# Editing a minibinder against 6-carboxy-5,6,7,8-tetrahydropterin synthase

The surface this binder covered on 6-carboxy-5,6,7,8-tetrahydropterin synthase from Desulfallaceae consisted of two strand segments and nearby loops, a mix of histidines, polar and acidic groups, and nonpolar patches. The binder was a helical design of 63 residues.

Target sequence, possibly one domain of the protein: MDNNIIAYITKVFTFDSAHSLPNYPGHCRNIHGHTYKLEVTVKGEINNETGMVMDFYDLKHLVKEHVISKLDHCYLNDVLPCVPTAENIAVWICQLIKVKSPSLYQVKLWETPTSCVEVYAADV

Starting binder: NEQAEAEERLRVILGLLLRRFREGEKSAREVIKYARELGEKNPNLRHLVEEFIEVVRKEAAAQ

In silico complex, binder last:
Amino acid sequence: MDNNIIAYITKVFTFDSAHSLPNYPGHCRNIHGHTYKLEVTVKGEINNETGMVMDFYDLKHLVKEHVISKLDHCYLNDVLPCVPTAENIAVWICQLIKVKSPSLYQVKLWETPTSCVEVYAADV
Amino acid sequence: NEQAEAEERLRVILGLLLRRFREGEKSAREVIKYARELGEKNPNLRHLVEEFIEVVRKEAAAQ
Repeated sequence: MDNNIIAYITKVFTFDSAHSLPNYPGHCRNIHGHTYKLEVTVKGEINNETGMVMDFYDLKHLVKEHVISKLDHCYLNDVLPCVPTAENIAVWICQLIKVKSPSLYQVKLWETPTSCVEVYAADV
Repeated sequence: NEQAEAEERLRVILGLLLRRFREGEKSAREVIKYARELGEKNPNLRHLVEEFIEVVRKEAAAQ
């Protein structure tokens, strides 16, 4: 039996995007933008040879290449297949990363400094 | 209409880039690069990108 210690590693990213919520009452119908903060957490055993769950460099590259490059300085309504609420954006990101990294544990997306959505890989 | 919406989208995104530049979180080079990419996607709106670039260049030179 393998008794390796489980750890969680997180990388933090930002992206600046515009969106609108056309079916929602109020000012959210208008085009507006946010600086989003994205936290991506991977869970796994600490590898006895490397001392790592995953190389932070590999996690950074994966998220920048497959997520940030598609969202940063973009109009999100043209990128996502659904209304780009913080919830739907976080789910889309989680699903996309999960395909590339089975160790994905959680995505946390901050739409403002005080408002976030958490999506667990197990729940998508 | 689609043209007016495309212009509004671009103005919002350029506004975000300008704020990030002014905050010191993105360099002038970065925000100009991204603005040019946006202009390539919307050739009819290139004049807005050039106005943005001029603003960034002026502010960068004043620093």

All structures here were modelled, and every verdict on binding was a prediction from the modelled interface rather than a measurement.

At the start, the binder's first helix lay across the strands, reaching from target Ile31 and Tyr75 to target Thr14 and Asp16. The following loop and second helix added contacts around target Asp72 and His73. Each mutant was made from the best design so far, which I call the baseline, and compared with it.

## 1. Leu16→Thr

Leu16→Thr yielded a binder predicted to grip the target far less firmly than the baseline. Binder Leu16, on the first helix, had rested across target Asp16, Ser17, Gly33 and His34, whereas the mutant had no reliable pose. Glycine leaves room for a partner's side chain, and the shorter, more polar threonine probably could not fill it.

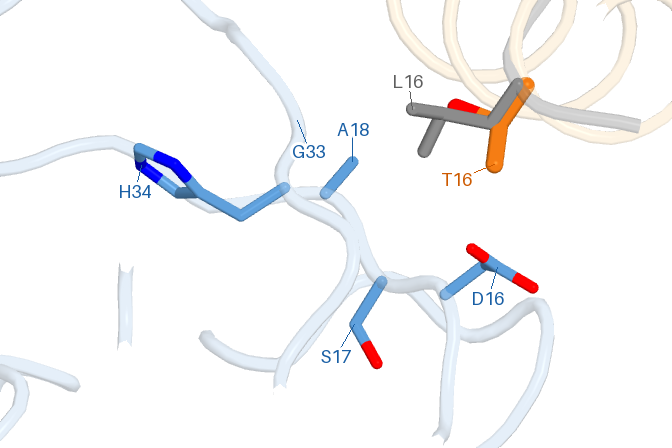
Leu16→Thr laid onto the earlier design's pose, with the old side chain gray, the new one orange, and target Asp16, Ser17, Ala18, Gly33 and His34 blue. Dashes in these pictures mark polar contacts in a single prediction; the text follows the consensus of the predictions, so the two can differ.

## 2. Tyr34→Lys

Honestly, the Tyr34→Lys mutant looked like a step backward in the prediction. Binder Tyr34, on the second helix, had leaned against target His73, and with lysine the complex could not be placed with confidence. A positive charge may be unwelcome beside that histidine, which can carry one itself.

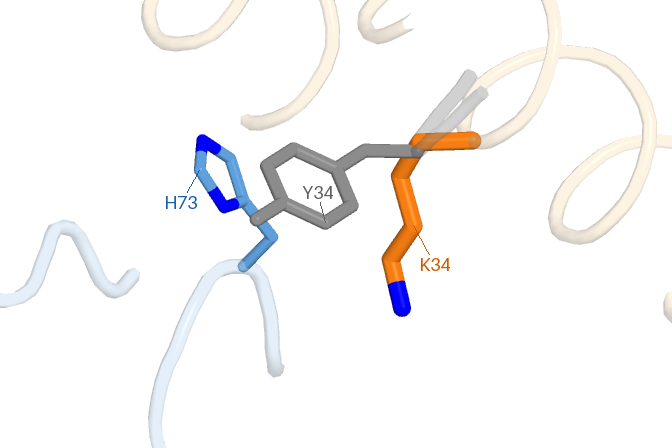
Tyr34→Lys beside target His73.

## 3. Lys26→Met

Here's what Lys26→Met did to this binder: it lowered predicted affinity. From its loop, binder Lys26 had formed salt bridges with target Asp16 and Asp72. Methionine has similar reach but no charge, so losing those pairings plausibly explains the decline, although the mutant's own contacts were uncertain.

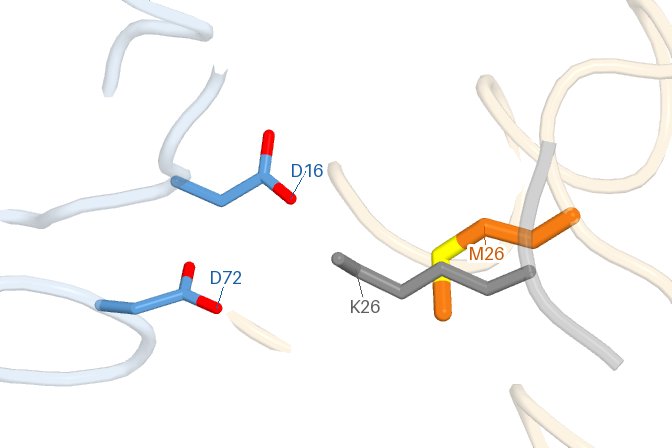
Lys26→Met with target Asp16 and Asp72.

## 4. Arg9→Asn

For the binder carrying Arg9→Asn, modelled association was strongly disfavored relative to the baseline. Binder Arg9, on the first helix, had lain against target Ile31 and Tyr75 while forming a salt bridge with target Asp78. No dependable arrangement emerged for asparagine, which is short and polar and probably covered the two hydrophobic side chains poorly.

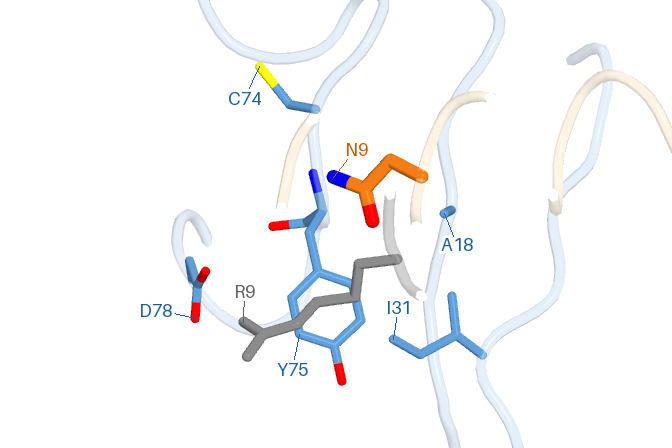
Arg9→Asn among target Ala18, Ile31, Cys74, Tyr75 and Asp78.

## 5. Ile13→Ala

The Ile13→Ala mutant was predicted to bind much less tightly than the baseline. Binder Ile13 had extended from the first helix to target Ala18, His73 and Cys74, spanning strand and loop. The mutant found no convincing fit. Alanine suits helices well, so lost nonpolar bulk seems a likelier cause than a damaged helix.

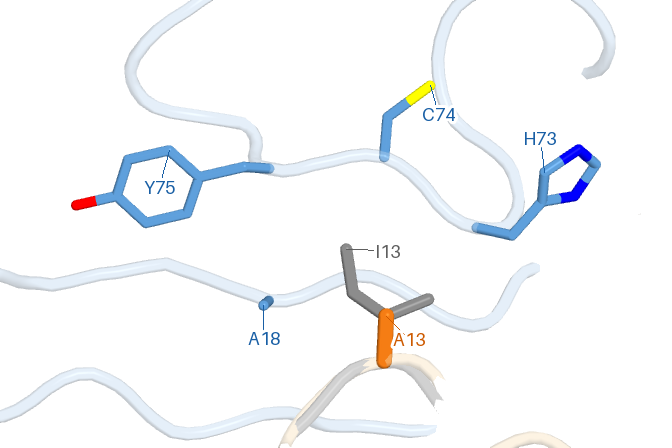
Ile13→Ala overlaid on the earlier design's pose, with target Ala18, His73, Cys74 and Tyr75.

## 6. Ile13→Met

The modelled interaction of the Ile13→Met mutant lost strength against the baseline. Its placement was too uncertain to tell whether methionine kept isoleucine's contacts with target Ala18, His73 and Cys74. The penalty was smaller than with alanine, suggesting that hydrophobic volume helped but a flexible chain could not replace the compact, branched shape.

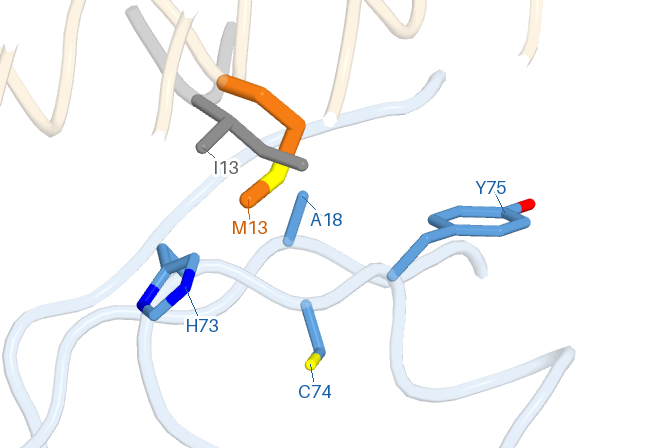
Ile13→Met near target Ala18, His73, Cys74 and Tyr75.

## 7. Arg20→Lys

Arg20→Lys gave a binder expected to hold the target far less firmly than the baseline. Binder Arg20, on the first helix, had made a hydrogen bond to target Thr14 and a salt bridge to target Asp16, while lying against that aspartate and target Thr35. Lysine kept the charge yet gave no trustworthy pose. The site probably depended on arginine's flat guanidinium group, which can engage several partners at once.

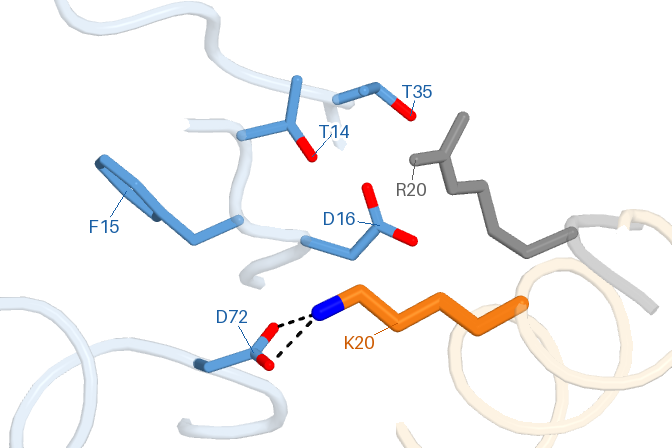
Arg20→Lys with target Thr14, Phe15, Asp16, Thr35 and Asp72.

## 8. Arg20→Thr

Frankly, Arg20→Thr looked like a large setback for computed binding. Arginine's network with target Thr14, Asp16 and Thr35 gave way to an unresolved interface. Threonine can form hydrogen bonds, but it has no charge and was presumably too short to reach the same partners.

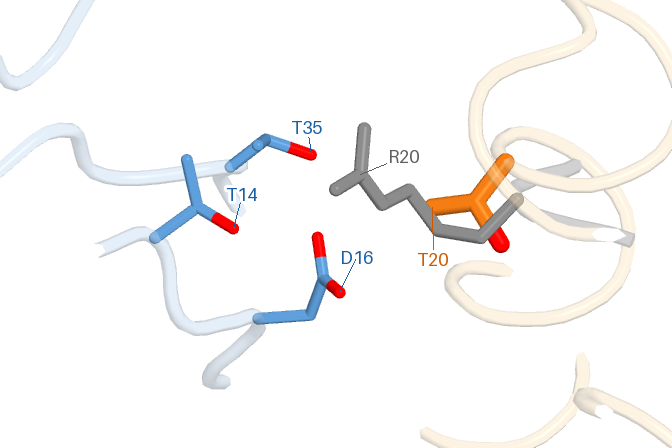
Arg20→Thr facing target Thr14, Asp16 and Thr35.

## 9. Glu37→Lys

The effect of Glu37→Lys was to reduce predicted affinity. Binder Glu37, on the second helix, had hydrogen-bonded to target His73, and the mutant's docking was uncertain. Charged lysine cannot accept a hydrogen bond as glutamate can. Together with Tyr34→Lys, this suggested that positive charge was a poor match near His73.

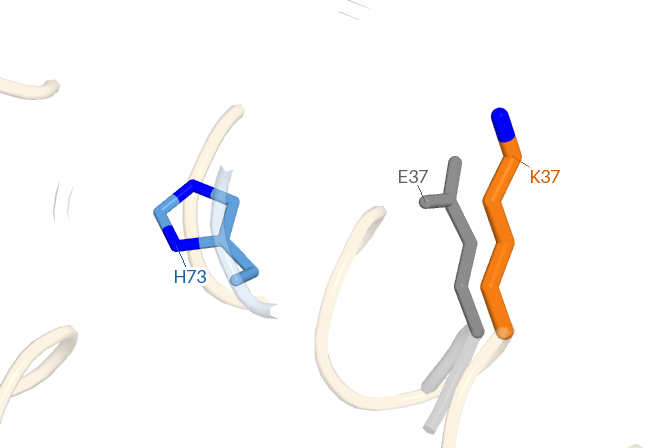
Glu37→Lys beside target His73.

## 10. Arg9→Glu

With Arg9→Glu, predicted association was heavily disfavored relative to the baseline, which was still the starting design. No clear pose replaced arginine's contacts with target Ile31, Tyr75 and Asp78. Like asparagine, glutamate probably offered too little nonpolar surface, and repulsion from Asp78 may have added to the cost.

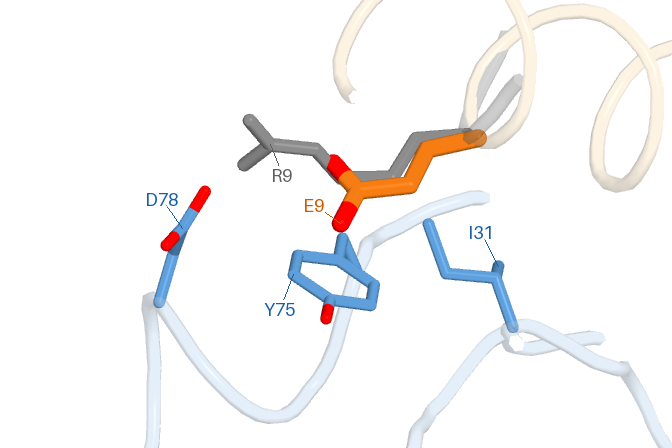
Arg9→Glu superimposed on the earlier design's pose, with target Ile31, Tyr75 and Asp78.

## 11. Glu8→Ala

The Glu8→Ala mutant was predicted to bind more tightly than the baseline, and the edit was carried forward. Binder Glu8, on the first helix, had pressed against target Ile31, which alanine only grazed. The contacts alone did not explain the gain. Removing a charge beside a hydrophobic residue may have helped, as may alanine's preference for helices.

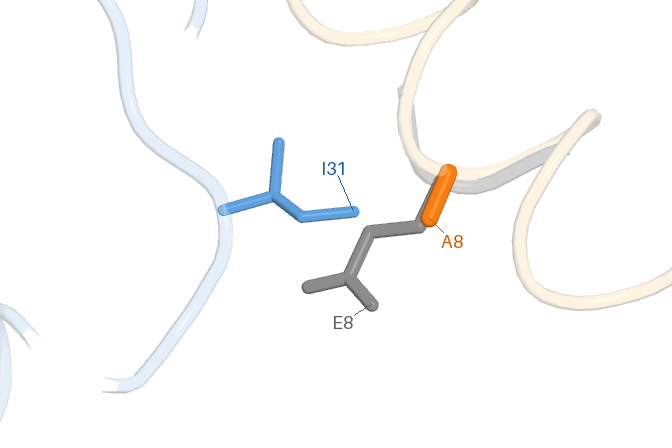
Glu8→Ala next to target Ile31.

## 12. Val12→Tyr

The computed interaction of the Val12→Tyr mutant was far weaker than that of the new baseline. Binder Val12, on the first helix, had nestled among target Ala18, Ile31 and His32. With tyrosine the binder had no well-defined position, most likely because the ring was too large for a space that suited valine.

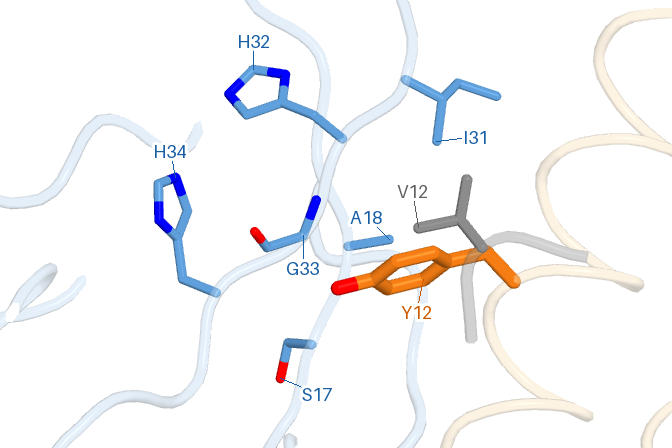
Val12→Tyr among target Ser17, Ala18, Ile31, His32, Gly33 and His34.

## 13. Tyr34→Asp

Honestly, Tyr34→Asp looked like an improvement in predicted binding, and it joined Glu8→Ala in the baseline. Aspartate sat against target His73 as tyrosine had, so the aromatic ring was dispensable. Since lysine had fared worse here, a preference for negative charge beside the histidine is a reasonable inference, though no salt bridge appeared.

Other contacts shifted too. Binder Ile13 gained target Ser17 and lost target Cys74, binder Leu16 lost target Ser17, and binder Lys26 lost its salt bridge to target Asp72. The benefit may therefore not have been purely local.

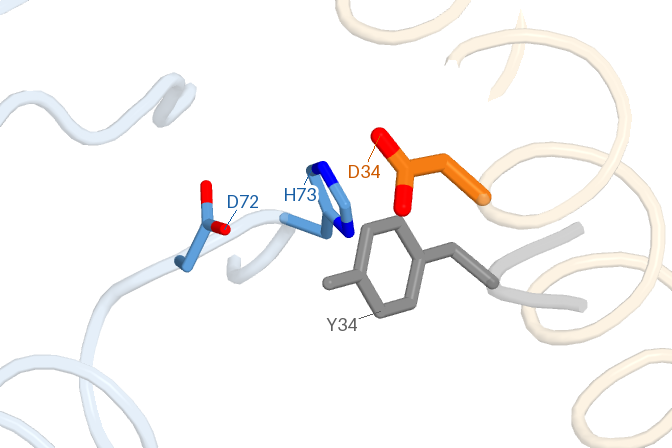
Tyr34→Asp with target Asp72 and His73.

## 14. Arg20→Asn

Here's what Arg20→Asn did: it sharply lowered modelled affinity. In this baseline, binder Arg20 still made its hydrogen bond to target Thr14 and its salt bridge to target Asp16, while the mutant could not be docked reliably. A short, neutral amide apparently could not stand in for the guanidinium group any more than lysine or threonine could.

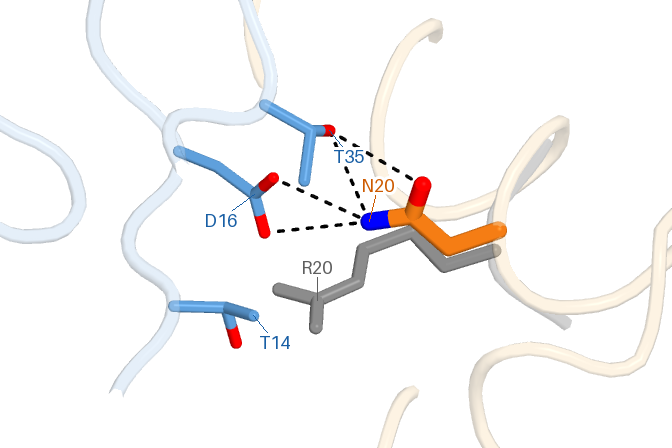
Arg20→Asn opposite target Thr14, Asp16 and Thr35.

## 15. Arg9→Ile

For the binder carrying Arg9→Ile, predicted association was favored over the baseline, so the edit was kept. Isoleucine preserved the contacts with target Ile31 and Tyr75 but gave up the salt bridge to target Asp78. Elsewhere, binder Ile13 lost contact with target Ser17 and Ala18.

Arginine's useful feature here was probably its hydrocarbon stem. That would explain why isoleucine could replace it and asparagine and glutamate could not, although those two were tried on an earlier baseline.

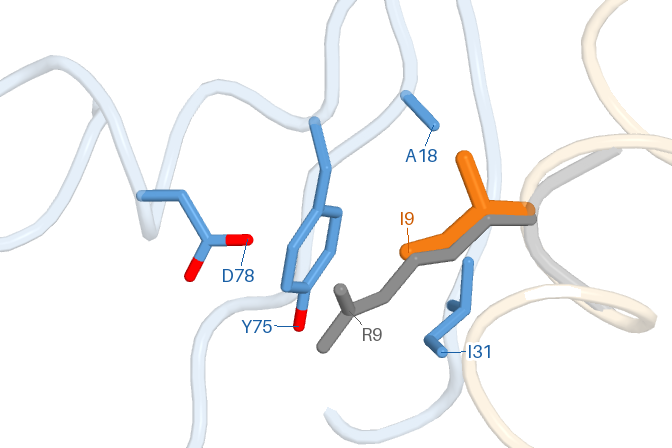
Arg9→Ile with target Ala18, Ile31, Tyr75 and Asp78.

## 16. His47→Tyr

The His47→Tyr mutant was expected to bind about as tightly as the baseline, and the edit was not kept. Binder position 47 lay on the third helix, where neither side chain made lasting contact with the target, consistent with the neutral result.

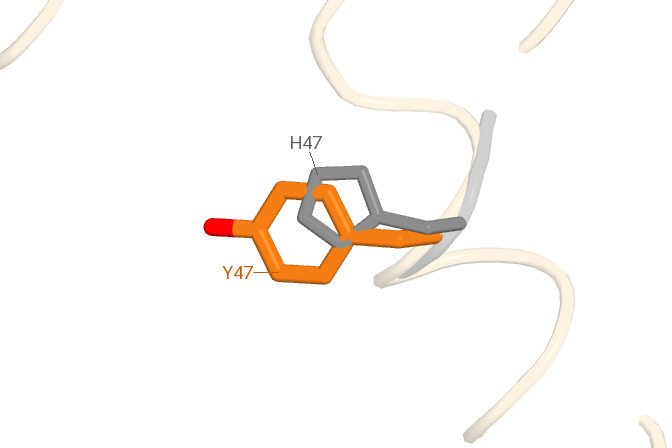
His47→Tyr, with no target residue close enough to be drawn.

## What the predictions favored

The best design carried Glu8→Ala/Arg9→Ile/Tyr34→Asp. It had a confidently modelled interface and was predicted to bind far better than the start.

Final binder: NEQAEAEAILRVILGLLLRRFREGEKSAREVIKDARELGEKNPNLRHLVEEFIEVVRKEAAAQ

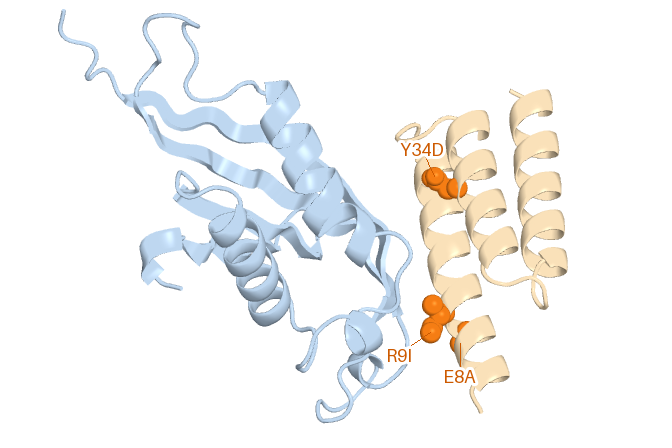
The final complex, with the target pale blue, the binder pale orange and the side chains changed by Glu8→Ala/Arg9→Ile/Tyr34→Asp as orange spheres.

The predictions favored a nonpolar stripe along the binder's first helix. Ile9 covered target Ile31 and Tyr75, the small Val12 fitted among target Ala18, Ile31 and His32, Ile13 met target His73, and Leu16 lay over target Asp16, Gly33 and His34. The stripe ended in a polar anchor, binder Arg20, which engaged target Thr14, Asp16 and Thr35 and tolerated none of the replacements tried. Binder Arg19 hydrogen-bonded to target Thr35 but was never edited.

Around that core, the predictions preferred alanine at binder position 8 and aspartate at 34, against target His73. They also favored keeping binder Lys26 and Glu37 in the starting design, though neither was among the final contacts.

The binder changes to avoid, on these predictions, were short polar side chains at 9 or 16, a bulky ring at 12, a smaller or more flexible residue at 13, loss of the charge at 26, lysine at 34 or 37, and replacing Arg20, even with lysine.